The binder covers a patch of an FHA domain-containing protein from Actinomycetes where a helix and neighboring strands present nonpolar side chains, bordered by loops rich in aspartate.

Target: MTTENNSEPNASLDEPADTSAFPSSDFAGSAADISDLAPHERDVIAALPRNSALLIVRRGPDQGARYLLDHEVNIAGRHPDSEIFLDDVTVSRQHAEFRRTPHGFEVRDLGSLNGTYVAGQLVDRAALIDGIEVMVGKFRLTYFGSRHGVGA

Starting design, an 85-residue minibinder: DEAEFRRSIRRAKETLRELLARAEAVRDPAFREEIRDLEILIRAFLADAENTADMPPRRRRSKRRYSLKEAPRLLARFERVLEAA

Co-folded model of the target and the binder:
């Protein structure tokens, strides 16, 4: 399952696997390093409680925004009541969900018009690893989980 | 409205201050670390909510709603840490 991949990733969603999500190691080469973050961003990430995670917009539209993933299910979308409210026509009203699982957070596309991308790959769902970028519409959301663990 | 938002933020800051005062009695290093982490997180999200002046109205409203939902949850978590300490 795991391969080192410095080249163009392919969609591997069709690989037969016993898990309900992409293994997180498929994205390891694409993850941002926490050492590249500003000190205050590192402090917030380091302070994440057990079973929580953070999405940071590091670049592009709405740069600097932060969203705490501290519910079991966190909806990203253009609907105003979304936990992750992304106000742009490229974003479906209920676009993707970030769900806590026993293994960490997973993103799942909710039938969006434009799709959900993890590290540049279109996914139906994928397990997230620290520093990985999730694209929802034109927004780029970088994920970091709590150092105290996420999961059951 | 704006007045309700300001009142909610002020109440959250006062609650944080009260919890930090109670936390001065905590001796266990693991609990003290967790308390420090919760303070950092709560302050960061309250600051995010207050720093919304340049946001479009829909985003400002959503960010404020987000913060007003999350801050009480984090403060309740802080209180549970104190009860366990």
């Amino acid at each position: 399952m795991t391969t080192e991949n410095n080249s163009e990733p392919n969609a591997s969603l069709d690989e037969p696997a016993d898990t309900s999500a992409f293994p997180s190691s498929d994205f390891a080469g694409s993850a941002a390093d926490i050492s590249d973050l500003a000190p205050h961003e590192r402090d917030v990430i380091a302070a994440l409680p057990r079973n929580s995670a953070l999405l940071i917009v590091r670049r592009g539209p709405d740069q600097g925004a932060r969203y705490l993933l501290d519910h079991e299910v966190n909806i990203a979308g253009r609907h105003p009541d979304s936990e992750i409210f992304l106000d742009d026509v490229t974003v479906s009203r209920q676009h993707a969900e970030f769900r806590r699982t026993p293994h960490g957070f997973e993103v799942r596309d909710l039938g969006s018009l434009n799709g959900t991308y993890v590290a540049g790959q279109l996914v139906d769902r994928a397990a997230l690893i620290d520093g990985i970028e999730v694209m929802v519409g034109k927004f780029r959301l970088t994920y970091f989980g709590s150092r105290h663990g996420v999961g059951a | 409205d704006e007045a309700e938002f300001r009142r909610s933020i002020r109440r959250a800051k006062e609650t944080l201050r009260e919890l930090l005062a109670r936390a001065e009695a905590v001796r266990d290093p693991a609990f003290r670390e967790e308390i420090r982490d919760l303070e950092i997180l709560i302050r960061a999200f309250l600051a995010d909510a207050e720093n919304t002046a340049d946001m479009p109205p829909r985003r400002r409203r959503s960010k404020r709603r987000y913060s007003l939902k999350e801050a009480p949850r984090l403060l309740a978590r802080f209180e549970r840490v104190l009860e366990a300490a």

The binder's helix 2 lies along target Ala47, Pro49 and Arg66, while helix 3 crosses target Tyr67, Leu68 and Phe85 and reaches the acidic loops. All structures and outcomes here are computational predictions, with no binding measurements behind them. Each mutant is built on and compared with the working design, initially the starting sequence, and replaces it only if superior.

## Mutant 1

A44W/F45I is inferior by the score. Trp44 turns a glancing contact into broad packing against target Val44, Leu54, Arg66 and Leu68, but Ile45 loses the contact Phe45 had with target Leu54. The added packing may not repay that loss, or tryptophan may be too bulky here.

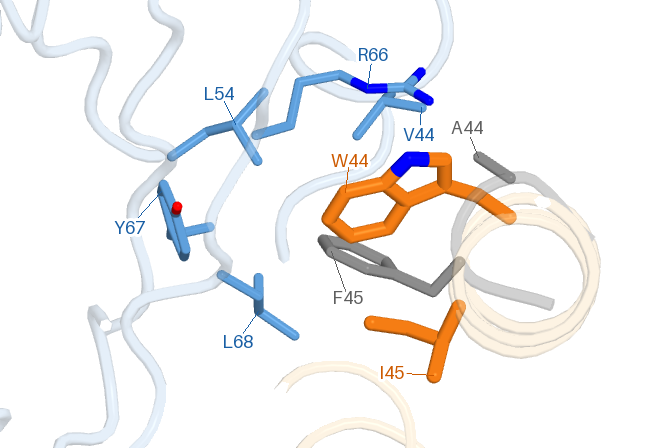
A44W/F45I with target Val44, Leu54, Arg66 and Leu68; old side chains are gray, new ones orange and target residues blue. Throughout, dashed lines are the polar contacts of just the one model drawn; the text follows the consensus of the predictions, so the two can differ.

## Mutant 2

D48E/Y66H is predicted to weaken binding greatly. Glu48 preserves the salt bridge to target Arg66. Binder Tyr66 rests against target Tyr67 and hydrogen-bonds to the target's Leu68 backbone, whereas the shorter histidine does neither, making Y66H the likelier cause.

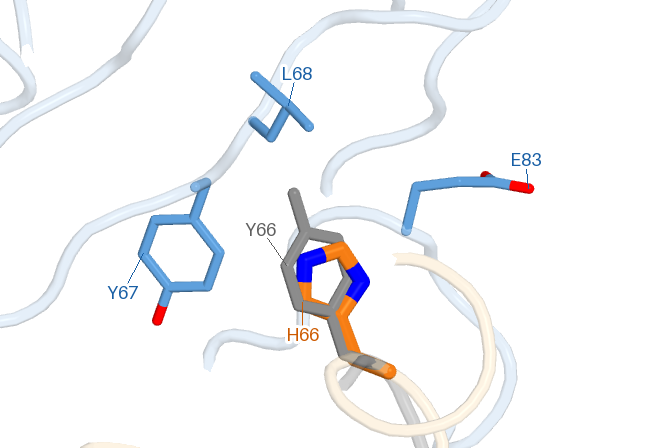
Y66H beside target Tyr67, Leu68 and Glu83.

## Mutant 3

By the score, R58H/L74R is inferior. Histidine, shorter than arginine and mostly neutral, gives up the salt bridge to target Asp87. Arg74 still meets target Leu68, though it brings a charge to a nonpolar contact. A new bridge from binder Arg77 to target Asp70 is evidently too little compensation.

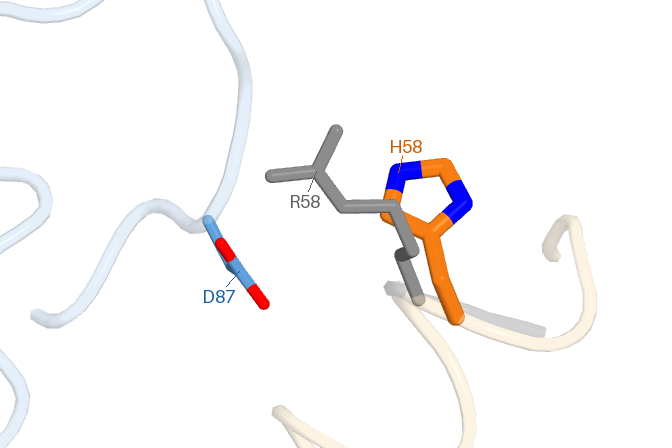
R58H near target Asp87, with the old binder laid onto the new pose.

## Mutant 4

R59K/S62L leaves the score about level. Lys59 keeps the charge of Arg59 but not its salt bridge to target Asp62. Leu62 retains the serine's contact with target Phe85 and also reaches target Asp87, so a loss and a gain may cancel.

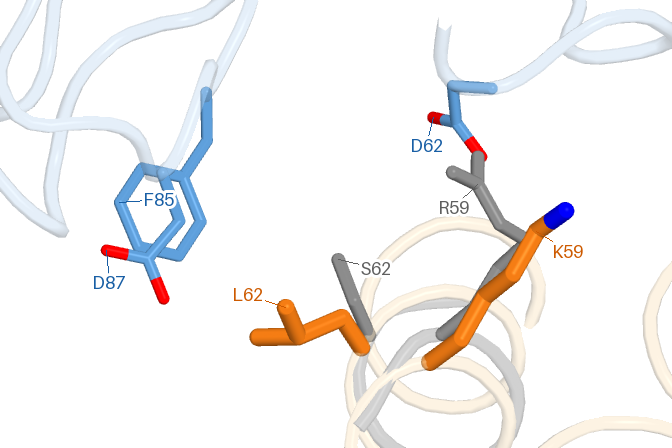
R59K/S62L with target Asp62, Phe85 and Asp87, the old binder superimposed on the new pose.

## Mutant 5

D37A/S62A is predicted to weaken binding. Ala37 still touches target Ala47 but cannot pair with target Arg147, and binder Glu33 loses its bridge to that arginine too. Ala62 falls out of steady contact with target Phe85. Either truncation could contribute.

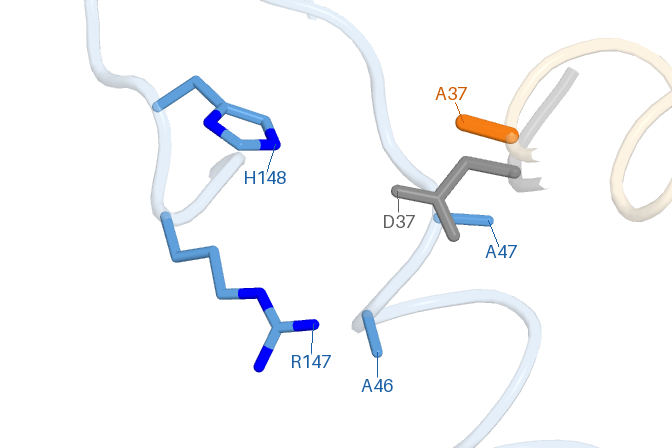
D37A near target Ala47 and Arg147.

## Mutant 6

The triple mutant D1G/R65K/L74F is inferior by the score. Binder position 1 is off the interface, and Phe74 meets target Leu68 as leucine does. The likelier cost is Lys65, which leans on target Phe85 in place of the arginine's salt bridge to target Asp81 and hydrogen bond to the target's Pro80 backbone.

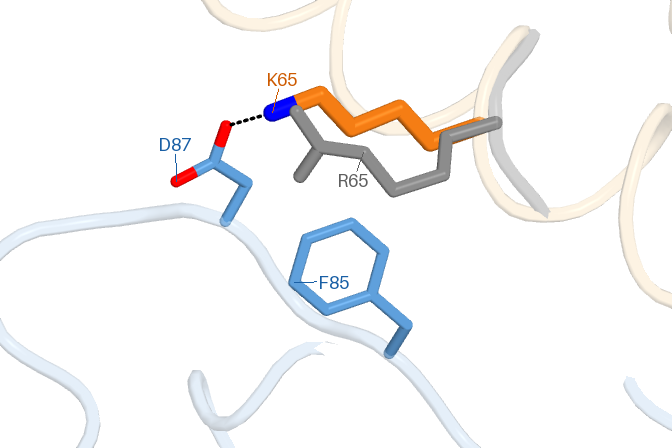
R65K with target Phe85 and Asp87, the old binder overlaid on the new pose.

## Mutant 7

K63E/R77F is far inferior by the score, and the binder can no longer be placed reliably. In the working design, Arg77 touches target Pro49 and hydrogen-bonds to the target's Arg50 backbone, a bond a phenyl ring cannot make. Lys63 only grazes the target, but reversing its charge may be costly against so acidic a protein.

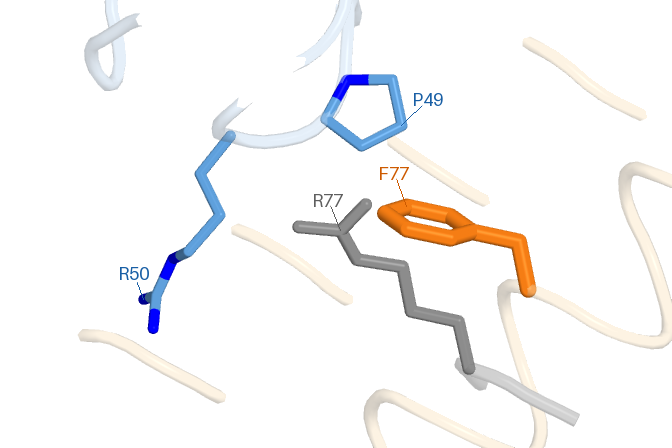
R77F beside target Pro49 and Arg50.

## Mutant 8

D37N/R73K/L74F is predicted to strengthen binding, and all three mutations enter the working design. Asn37 stays against target Ala47 but drops the bridge to target Arg147, Lys73 keeps only the bridge to target Asp70, and Phe74 stays on target Leu68. Binder Ile40 gains packing with target Asp43 and Val44, and binder Ala44 with that same valine. Closer seating of helix 2 may outweigh the lost polar contacts, though no single mutation can be credited.

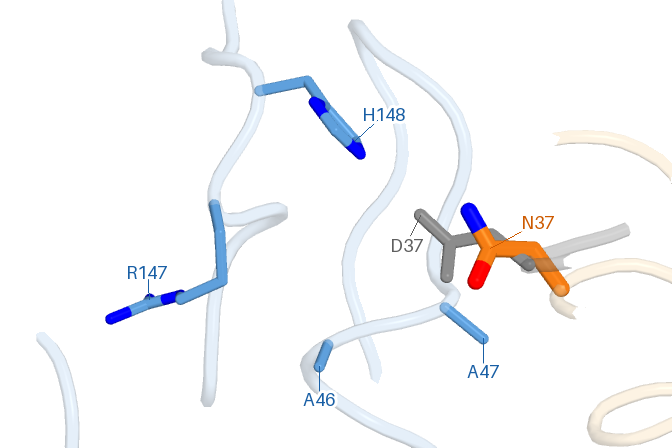
D37N near target Ala47 and Arg147.

## Mutant 9

R65F/F74Y is inferior by the score. Tyr74 adds a hydrogen bond to target Asp70, while Phe65 loses what slight contact the arginine had. The cost may lie in helix 2, where Ala44 parts from target Val44 and Asp48 loses its packing and backbone hydrogen bond with target Arg66.

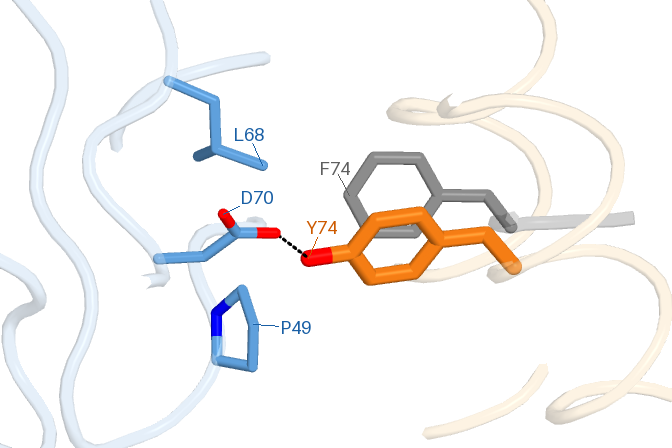
F74Y among target Pro49, Leu68 and Asp70.

## Mutant 10

D1G/E70K is superior by the score and becomes the working design. Binder Glu70 sits near the like charge of target Asp70; lysine instead bridges to target Asp70 and Glu83 and lies against target Leu68. Binder Lys69 also pairs with target Glu83. Since position 1 makes no steady contact, the charge reversal is the probable reason, though it is not tested alone.

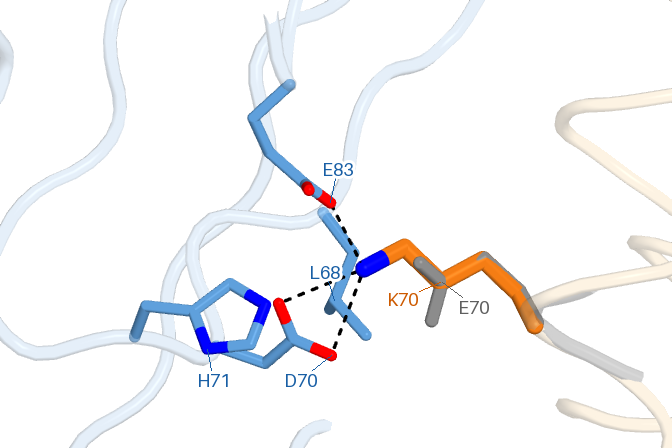
E70K with target Leu68, Asp70 and Glu83.

## Mutant 11

I40M/R59E/K69N is predicted to weaken binding sharply. Met40 covers the same target residues as isoleucine. Glu59 replaces an arginine that brushes target Asp62, and Asn69 forfeits the bridge to target Glu83. Shedding positive charge opposite acidic loops plausibly does the damage.

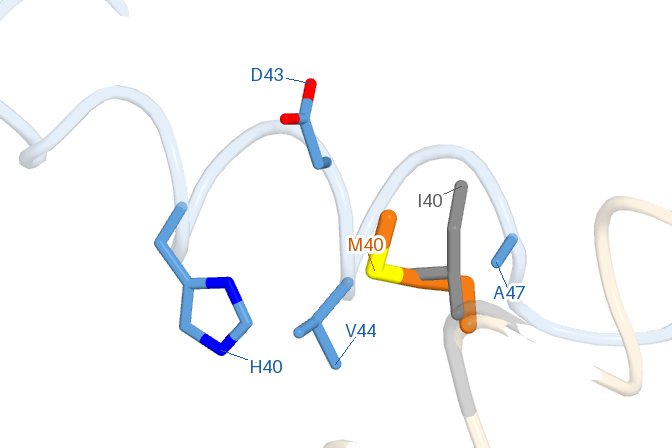
I40M against target Asp43, Val44 and Ala47.

## Mutant 12

With E18S/S62A, predicted binding is essentially unchanged. Binder position 18, in helix 1, is off the interface. Ala62 this time keeps the contact with target Phe85, suggesting that the serine hydroxyl is dispensable here.

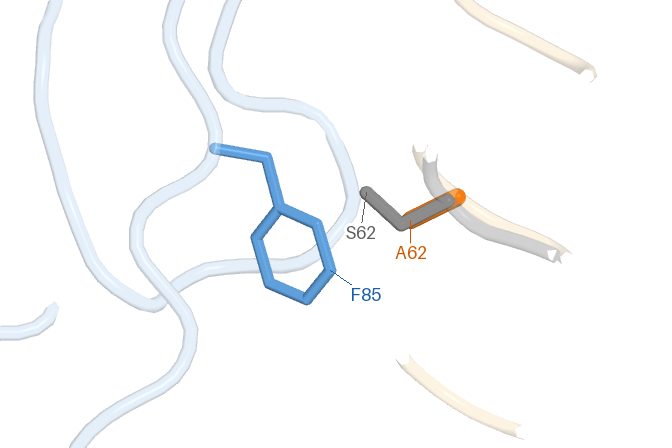
S62A beside target Phe85.

## Mutant 13

A21R/A47S/K69R is roughly neutral by the score. Binder positions 21 and 47 make no lasting target contact before or after, and Arg69 supplies the same positive charge as lysine for the bridge to target Glu83.

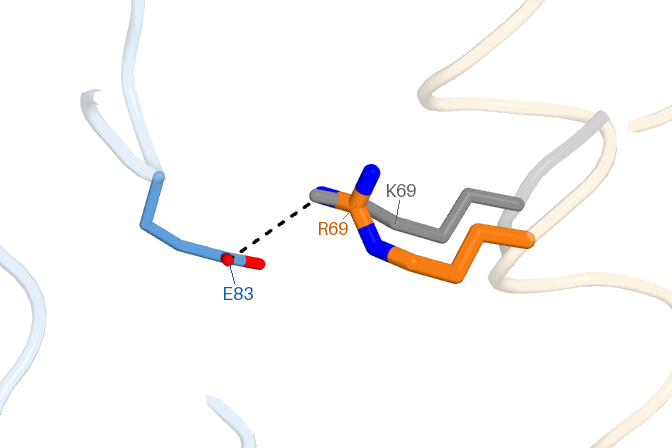
K69R beside target Glu83.

## Mutant 14

L41W/A44V/K69G is predicted to weaken binding. Trp41 reaches further than leucine, to target Leu48, Leu54 and Leu68, and hydrogen-bonds to the target backbone. However, Val44 trades a backbone hydrogen bond with target Arg66 for packing, and Gly69 loses the bridge to target Glu83. Glycine may also destabilize helix 3.

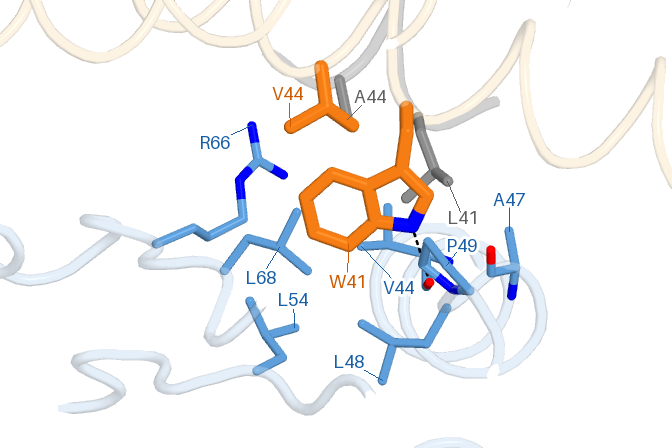
L41W/A44V with target Val44, Leu48, Leu54, Arg66 and Leu68.

## Mutant 15

By the score, L41F/K73N is far inferior. Neutral Asn73 cannot keep the salt bridge to target Asp70. Phe41 adds contacts with target Leu48 and Leu68, but binder Asn37 and Ile40 lose packing against the target helix. The ring may shift helix 2 just as helix 3 loses an anchor.

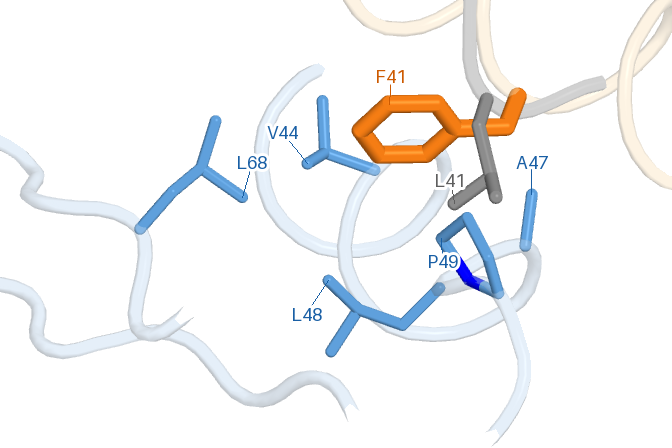
L41F with target Ala47, Leu48, Pro49 and Leu68, the old binder laid onto the new pose.

## Mutant 16

R65Q/K69L/K70H is inferior by the score. Binder Arg65 has little contact to lose. Leu69 gives up the bridge to target Glu83, and His70, while still touching target Leu68, pairs with neither target Asp70 nor Glu83. This again suggests that helix 3 needs positive charge.

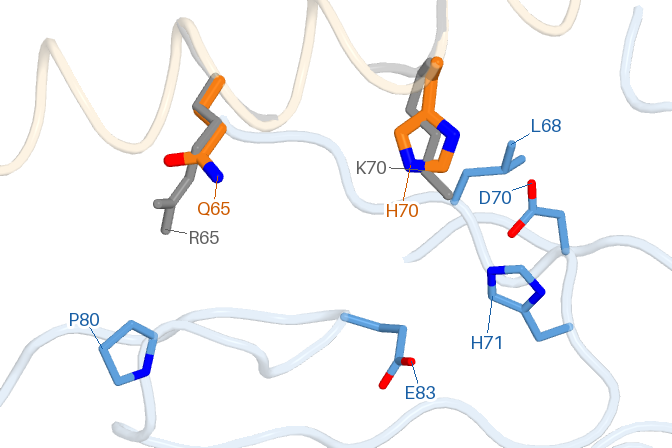
R65Q/K70H with target Leu68, Asp70, Pro80 and Glu83.

## Mutant 17

I42S/P72A is predicted to strengthen binding, and both mutations join the working design. Neither position has steady target contact, so direct contacts do not explain the result. Replacing proline may regularize helix 3. Elsewhere, binder Ala44 regains target Val44, and binder Phe45 and Asp48 engage target Arg66 more fully, although Lys69 loses its bridge to target Glu83.

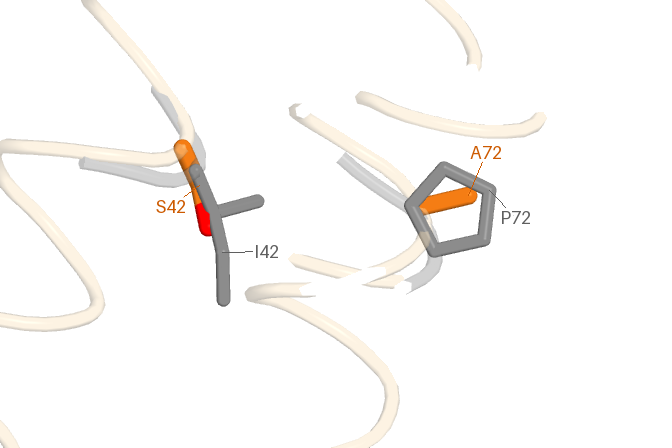
I42S/P72A, with no target residue near enough to draw.

## Mutant 18

N37E/R59N/Y66L is inferior by the score. Glu37 keeps the contact with target Ala47. Binder Arg59 now bridges to target Asp62 and touches target Asp87 and Phe139, but the shorter asparagine retains only packing with Asp87. Leu66 loses the tyrosine's hold on target Tyr67 and the Leu68 backbone. Both losses probably matter.

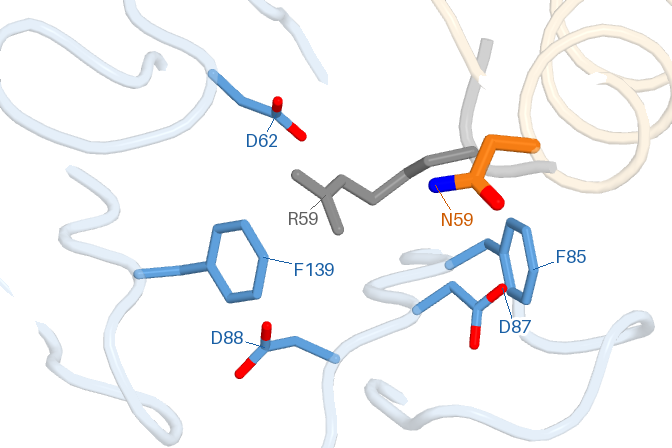
R59N among target Asp62, Asp87 and Phe139.

## Mutant 19

A44R/D48I/K70R is predicted to weaken binding severely, leaving no trustworthy placement from which to read new contacts. In the working design, Ala44 and Asp48 both engage target Arg66. Adding a bulky positive residue there while removing the acid could cause crowding and repulsion. K70R conserves charge and seems the milder change.

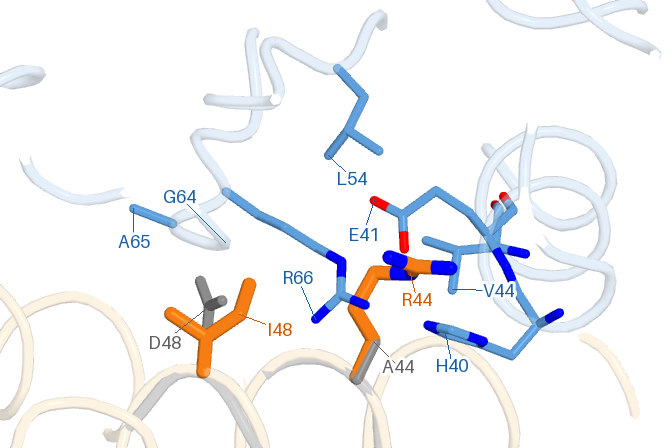
A44R/D48I with target Val44, Ala65 and Arg66, the mutant laid onto the earlier design's pose.

## What the target wants

The best design is mutant 17, which carries D1G/D37N/I42S/E70K/P72A/R73K/L74F. It is far superior to the start by the score, and its interface is predicted with confidence.

Final sequence: GEAEFRRSIRRAKETLRELLARAEAVRDPAFREEIRNLEILSRAFLADAENTADMPPRRRRSKRRYSLKKAAKFLARFERVLEAA

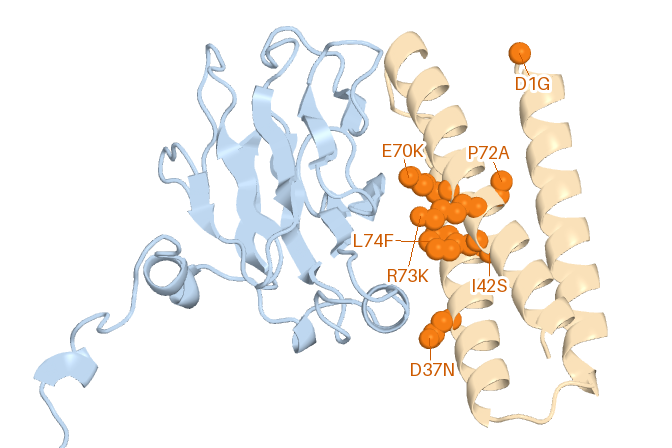
The final complex, with the target pale blue, the binder pale orange and side chains that differ from the start as orange spheres.

On binder helix 3, the predictions favor positive side chains facing the target's acids: Arg58 to Asp87, Arg59 to Asp62, Lys70 to Asp70 and Glu83, and Lys73 to Asp70. Among these, binder Tyr66 supplies aromatic packing against target Tyr67 and a hydrogen bond to the target backbone, while Phe74 covers target Leu68. Binder position 62 appears tolerant.

On helix 2, they favor a close fit to the target helix through neutral Asn37, aliphatic Ile40 and Leu41, and small Ala44, with aromatic Phe45 and acidic Asp48 beside target Arg66.

Because every mutant combines mutations, these preferences are inferences. The predictions argue against enlarging binder positions 41 and 44, replacing Tyr66, or stripping positive charge from the target-facing side of helix 3, even when the mutant gains contacts elsewhere.